The antibody Fv covered a mostly helical surface, rich in acidic and aromatic side chains, on the DNA mimic protein DMP19 C-terminal domain-containing protein from Bacillota. All structures and binding outcomes here were computed, and none came from an assay.

Target sequence: MKVLVKKEKMENNEYYLWNRFIECLLNEEFGDDLSRIQKVAKHCFWYDAEMNSGGHSGYFECYSDENFDEIEKSLVNIGAEEYAKNFKIAIETGEKDDYIITDDKFGELTPVLTDIIRTYVMDNINEFFIIVG

Starting design: VH: QVQLQQSGPRLVRPSQTLSLTCAISGDSVSSKNMSWSWIRQSPSRGLEWLGRTYYQTSWRNDYAVSVKSRITVNPDTSRNQFTLQLNSVTPEDTALYYCARAFNRRDGGAFVYWGQGTLVTVSS VL: QSALTQPASVSGSPGQSITISCTGTSSDPSPFLPVTWYQQHPDKAPKVLLYYNSRRASGVSSRFSGSKSGNTASLTISGLQAEDQADYHCSSYTVFRTRVFGGGTKLTVL

Computed backbone of the complex, before any changes:
Amino acid sequence: MKVLVKKEKMENNEYYLWNRFIECLLNEEFGDDLSRIQKVAKHCFWYDAEMNSGGHSGYFECYSDENFDEIEKSLVNIGAEEYAKNFKIAIETGEKDDYIITDDKFGELTPVLTDIIRTYVMDNINEFFIIVG
Amino acid sequence: QVQLQQSGPRLVRPSQTLSLTCAISGDSVSSKNMSWSWIRQSPSRGLEWLGRTYYQTSWRNDYAVSVKSRITVNPDTSRNQFTLQLNSVTPEDTALYYCARAFNRRDGGAFVYWGQGTLVTVSS
Amino acid sequence: QSALTQPASVSGSPGQSITISCTGTSSDPSPFLPVTWYQQHPDKAPKVLLYYNSRRASGVSSRFSGSKSGNTASLTISGLQAEDQADYHCSSYTVFRTRVFGGGTKLTVL
């Protein structure tokens, strides 16, 4: 479902919607039936968040129940194709070197994945929010 | 093995810059996949991560929002050390300061190696 | 004020089990990313107990266990011993590439 946002809250904070998106994911405010676009953004967001802390080892340990084909496709869908290729390598052979090569590659790619995710969310804002007022 | 040795003044006057150094042995400050942090501890705030420097294709920094306007963390590859500079200090910056190393993207980013700690007092 | 909330103190008797909570706020550091737990004895630097919510660091007793449910991580110490008397800290990453610590919990063994 979409979340209501008052236009007045946006006027003093250009990052309000991005921060609100993060809060909505954490509190599950989009509900149980996510749209395709919402699900793609959620998958990429949590992958990026874990990669900035525990790396591929942490991601595979903490998100072991995820459908990794869908994670890869989600990265492609937001335009993060080099991140998707790296993720596939991590799945297939990354454990052999404790993900050192694929974790390094993640840190070298530009633009940073967070920026790609933010652009995707902001380009599709009407899939997340209903702006009122 | 890896050791972190801190140095720097223990008394700093308000409005001055607090400067600390962490010398590294058993590793290189430019080691791939390592990050070098400053953490402080006080009775009122507990442990507080201040910021880090690390090398990944280029030197990068991340800083805690609470000190971002006043902090600089710099590597020194020639001396194999890294430094903290905290500008415009007040008595609220009085704390025990630690340097620490963690892996980037491994072991949950846990801080396994710590310096010995430096108690810095900010007072007139 | 810490973005991760811990009780200020807990106490237990030798042989008991105790649990220390670490609760993130929904707004900062909003993502309850995997938690690292530290033990700190007086006049010493913190020592890693658990990372990734529940994985014990090398050499850490199986008496220490961890979990995360929703926005709350928990550290459980079973078979409490006198040497477990220490401060305990939780830590996590934010989505802005920064680190946060909880306020710390003083464990007293009576």

Residues were numbered sequentially along each chain, not by an antibody scheme. Initially, the heavy chain met target M51, S53, G55 and the stretch from I100 to E108, while the light chain reached target I22 and residues between F45 and C62. Each mutant was built on and compared with the template, the best design up to that point.

## Mutant 1

With heavy-chain R106S + light-chain P34L + light-chain F96Y, the modelled interface deteriorated sharply. The original residues had rested against the target: the arginine on I100, the proline on E50 and C62, and the phenylalanine on I22. The mutant could not be placed reliably, so no single replacement could be blamed.

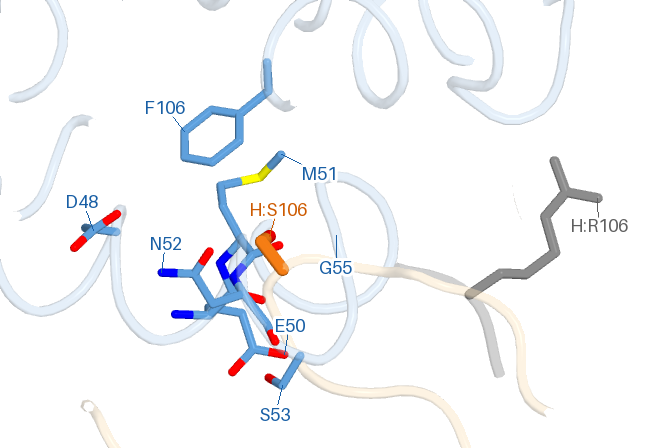
Heavy-chain R106S overlaid on the template's pose near target M51, S53 and F106, with the old side chain gray, the new one orange and target residues blue. The close-ups each come from a single predicted structure, whose polar contacts are dashed; some don't hold up in repeat predictions, and the text doesn't count them.

## Mutant 2

Heavy-chain T57Y + D107G was predicted to weaken binding greatly. Heavy-chain T57, in CDR-H2, had lain against target E108, whereas D107, in CDR-H3, had no stable contact. Glycine may have loosened CDR-H3, but no dependable complex emerged to support that inference.

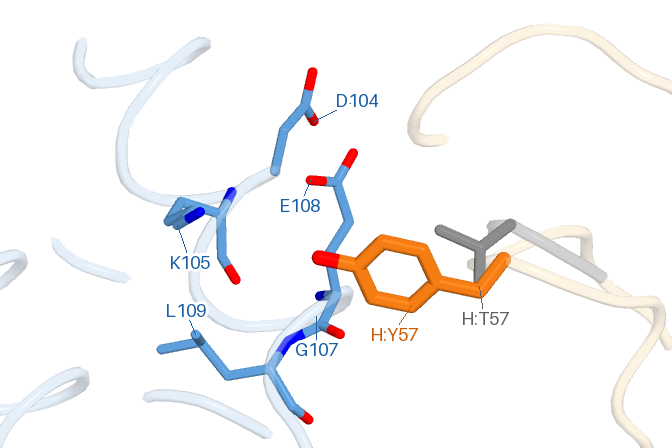
Heavy-chain T57Y overlaid on the template's pose near target D104, G107 and E108.

## Mutant 3

The modelled interface deteriorated severely with heavy-chain G108S + light-chain R55M, leaving the binding position uncertain. Neutral methionine could not preserve the CDR-L2 arginine's salt bridge with target E61. Serine added a side chain where the CDR-H3 glycine had grazed target S53 and G54, possibly crowding them.

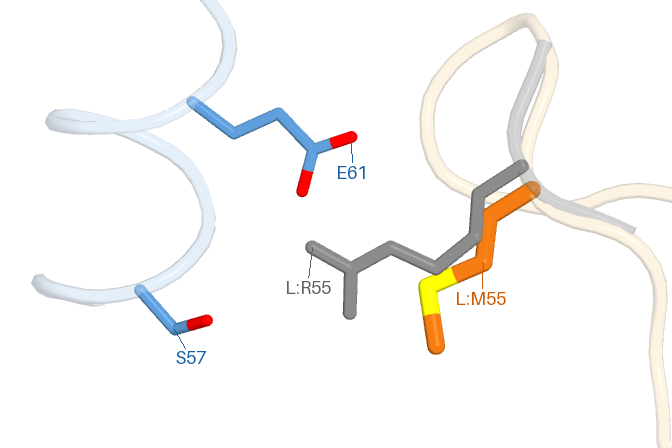
Light-chain R55M overlaid on the template's pose beside target S57 and E61.

## Mutant 4

Heavy-chain K32S + R105H was predicted to strengthen binding and became the template. In CDR-H1, serine gave up the lysine's salt bridge with target D104 and only brushed target E108. In CDR-H3, histidine kept the hydrogen bond to the target M51 backbone and the contact with F106, while its other packing shifted from target M51, G55 and D103 to N52 and G107.

Heavy-chain Q56 also gained contact with target V112, and heavy-chain R106 with target D103 and the G54 backbone. A compact ring may have suited heavy-chain position 105 better than a long, flexible arginine, although neither replacement was tested alone.

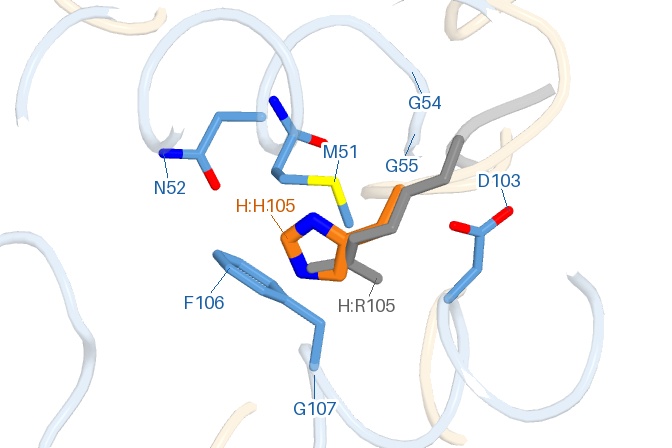
Heavy-chain R105H among target M51, N52, F106 and G107.

## Mutant 5

Heavy-chain N104I + heavy-chain V112E + light-chain S30R weakened predicted binding substantially. The new CDR-L1 arginine lay against target W46 and formed a salt bridge with E50. Heavy-chain position 104 remained marginal to the interface, and position 112 still lacked stable contact. CDR-H3 backbone hydrogen bonds moved from target G54 to S53. The heavy-chain replacements may have disturbed that loop, but the contacts did not clearly explain the loss.

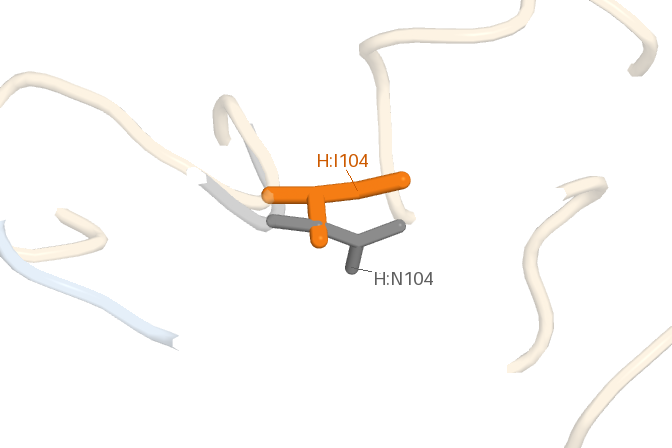
Heavy-chain N104I, with no target residue near enough to be drawn.

## Mutant 6

With heavy-chain H105Y + light-chain P34G, the modelled interface improved, and both replacements were carried forward. Tyrosine lost the histidine's hydrogen bond to target M51 but packed against that residue as well as N52, F106 and G107. The CDR-L1 glycine made a backbone hydrogen bond to target S53, where proline had only rested.

New hydrogen bonds linked heavy-chain Q56 to the target F106 backbone and light-chain Y52 to target E50, although CDR-H3 lost its backbone bonds to target G54. The larger ring and a CDR-L1 backbone freed from proline's constraint may both have helped.

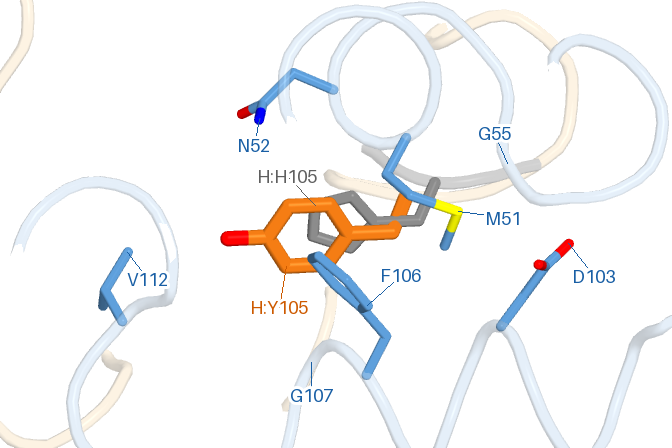
Heavy-chain H105Y among target M51, N52, F106 and G107.

## Mutant 7

Light-chain S30R + Y93I was predicted to weaken binding markedly. In CDR-L3, Y93 had hydrogen-bonded to target N52 and packed against N52 and S53. Isoleucine, lacking both ring and hydroxyl, only skimmed them, and the arginine found no lasting partner. Heavy-chain Q56 also lost its bonds to the target F106 and L109 backbones. Gains elsewhere, including a salt bridge from light-chain R97 to target D48, apparently did not compensate.

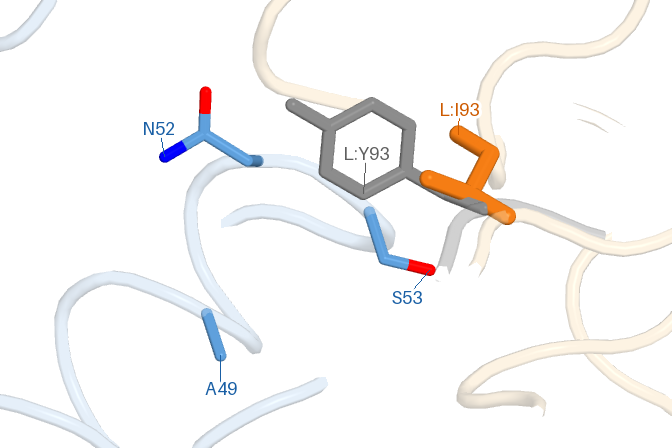
Light-chain Y93I beside target A49, N52 and S53.

## Mutant 8

Heavy-chain S35A + light-chain Y93I made the modelled interface deteriorate sharply. Heavy-chain position 35 had no consistent contact before or after. Isoleucine packed against target S53, but the hydrogen bond to target N52 disappeared, as did the same bonds from heavy-chain Q56. Y93I, shared with mutant 7, was the likeliest cause, though it was never isolated.

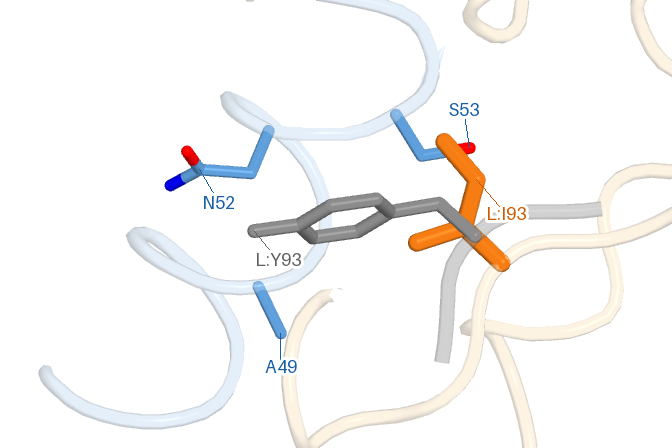
Light-chain Y93I in this mutant, with target A49, N52 and S53.

## Mutant 9

Predicted binding weakened greatly with heavy-chain R106V + D107H, and no trustworthy pose resulted. In the template, heavy-chain R106 lay along target I100 and D103 and formed a salt bridge with D104, while heavy-chain D107 scarcely reached target G54. Valine lacked the length and charge suited to this acidic patch, which probably contributed.

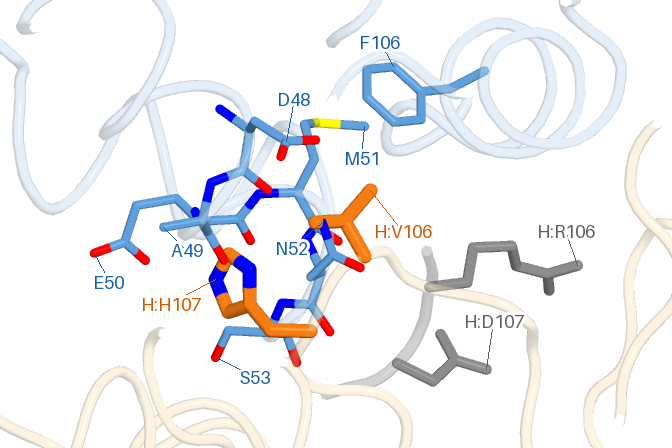
Heavy-chain R106V + D107H overlaid on the template's pose near target E50, M51, N52 and S53.

## Mutant 10

Heavy-chain T57Y + light-chain S30R + light-chain P31M improved the modelled interface and became the template. Whereas serine had only grazed target L26, arginine hydrogen-bonded to the target L25 and L26 backbones, packed against L26 and W46, and formed a salt bridge with E28. Light-chain D28 gained contact with target L26, which the new methionine touched less than proline had. Heavy-chain position 57 met target T110 as either residue.

The arginine's reach and charge offered the most plausible explanation. Its different contacts in mutants 5 and 7 suggested that it depended on its surroundings, perhaps including removal of the neighboring proline.

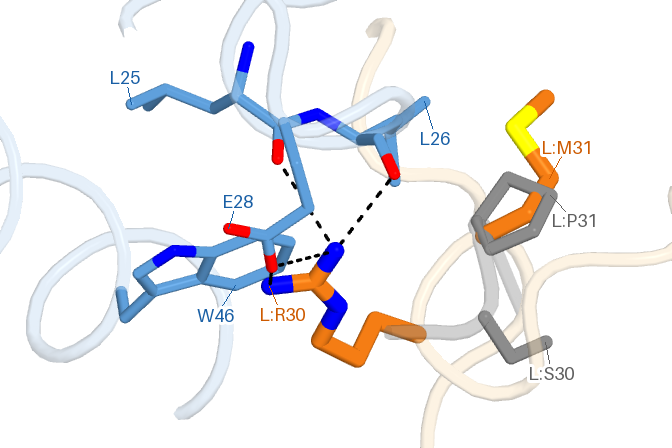
Light-chain S30R + P31M beside target L25, L26, E28 and W46.

## Mutant 11

Light-chain R30G + R97G was predicted to weaken binding severely, with no reliable placement of the antibody. The glycines removed both the side chain spanning target L25, L26, E28 and W46 and the CDR-L3 side chain that had hydrogen-bonded to target N52 and T114. Either loss, or added loop flexibility, could have been responsible.

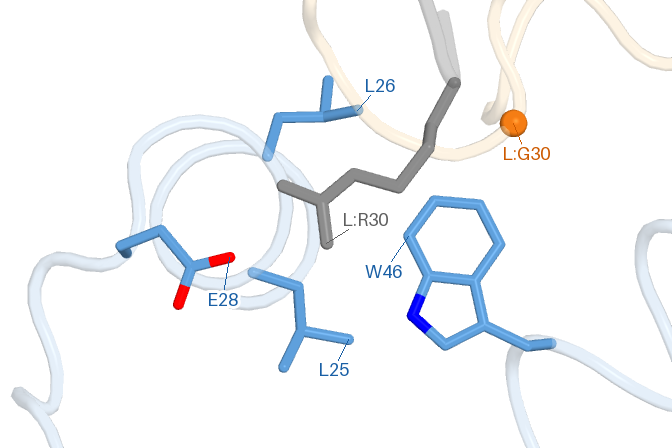
Light-chain R30G overlaid on the template's pose near target L25, L26, E28 and W46.

## Mutant 12

After heavy-chain R52L + Y105A, the modelled interface deteriorated substantially. Leucine lost only a glancing contact with target N52. Alanine, however, surrendered the tyrosine's packing against target M51, N52, F106 and G107, merely brushing M51 and N52. Hydrogen bonds from heavy-chain N33 to target D104 and heavy-chain Q56 to target F106 also vanished. Removing the ring was probably the larger cost.

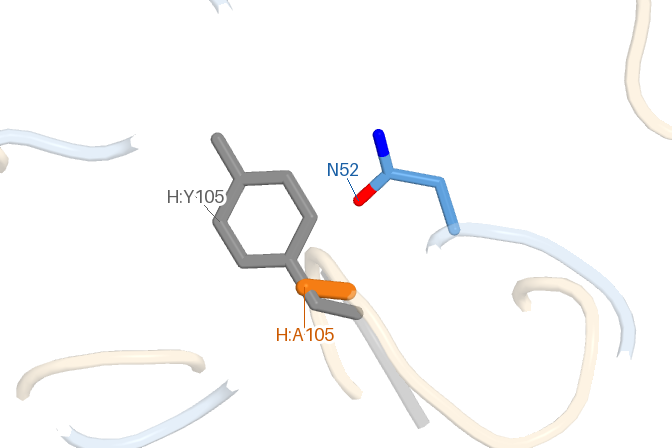
Heavy-chain Y105A near target N52, with the template overlaid on the mutant's pose.

## Mutant 13

Heavy-chain Y54V + R106L + G108Q weakened predicted binding sharply and left the pose unresolved. The tyrosine had hardly touched target V112. Leucine could not reproduce the arginine's salt bridge with target D104, and glutamine added bulk where glycine had bonded backbone to backbone with target S53. The CDR-H3 replacements therefore seemed the likelier causes.

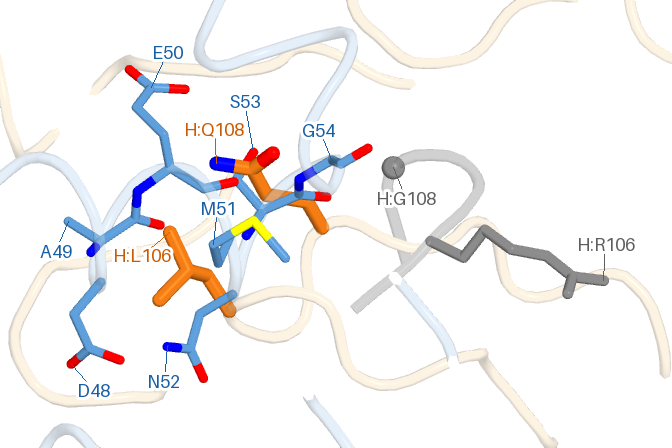
Heavy-chain R106L + G108Q overlaid on the template's pose near target N52, S53 and G54.

## Mutant 14

With light-chain L33W + F96Y, the modelled interface deteriorated greatly. Tryptophan exchanged leucine's packing against target A49 and S53 for contact with E50 and a backbone hydrogen bond to S53. Tyrosine kept target I22 but lost N19. Light-chain R30 also lost its hold on target L25 and L26, suggesting that the bulky tryptophan had shifted CDR-L1.

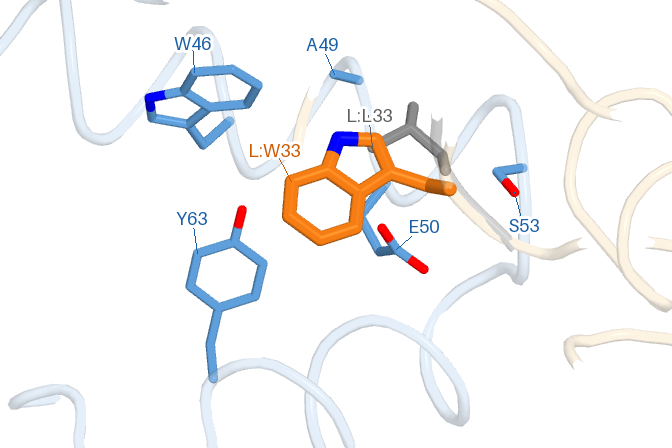
Light-chain L33W among target W46, A49, E50 and S53.

## Final design and target preferences

Mutant 10 was the best overall and was predicted to bind far more strongly than the starting design. It carried heavy-chain K32S + T57Y + R105Y and light-chain S30R + P31M + P34G.

Final design: VH: QVQLQQSGPRLVRPSQTLSLTCAISGDSVSSSNMSWSWIRQSPSRGLEWLGRTYYQYSWRNDYAVSVKSRITVNPDTSRNQFTLQLNSVTPEDTALYYCARAFNYRDGGAFVYWGQGTLVTVSS VL: QSALTQPASVSGSPGQSITISCTGTSSDPRMFLGVTWYQQHPDKAPKVLLYYNSRRASGVSSRFSGSKSGNTASLTISGLQAEDQADYHCSSYTVFRTRVFGGGTKLTVL

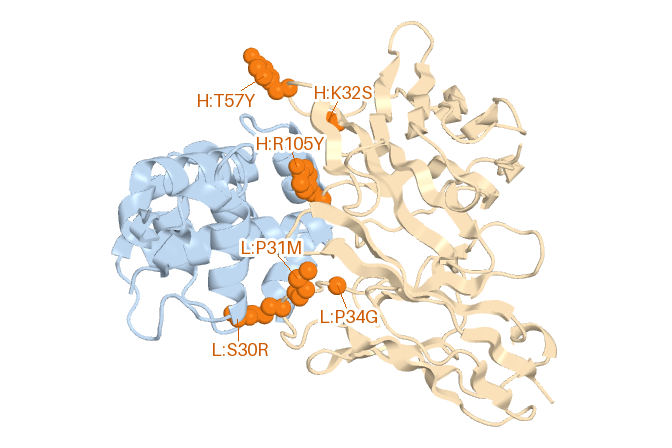
The final complex, with the target pale blue, the binder pale orange and side chains that differ from the start as orange spheres.

Because replacements always came in groups, the preferences at individual positions remained inferences. At the center, the predictions favored tyrosines at heavy-chain 105, against target M51, N52, F106 and G107, and at light-chain 93, against target N52 and S53. They also favored glycines at heavy-chain 108 and light-chain 34, whose backbones bonded to target S53.

Around these, they favored long, positive side chains: heavy-chain R106 at target D104, light-chain R30 at target L25, L26 and E28, light-chain R55 at target S57 and D98, and light-chain R97 at target N52 and T114. Heavy-chain Q56 and light-chain Y52 added hydrogen bonds and packing but were never varied. The predictions argued against exchanging those arginines for neutral residues, replacing the central tyrosines with aliphatic ones, or adding bulk at heavy-chain 108 or light-chain 33.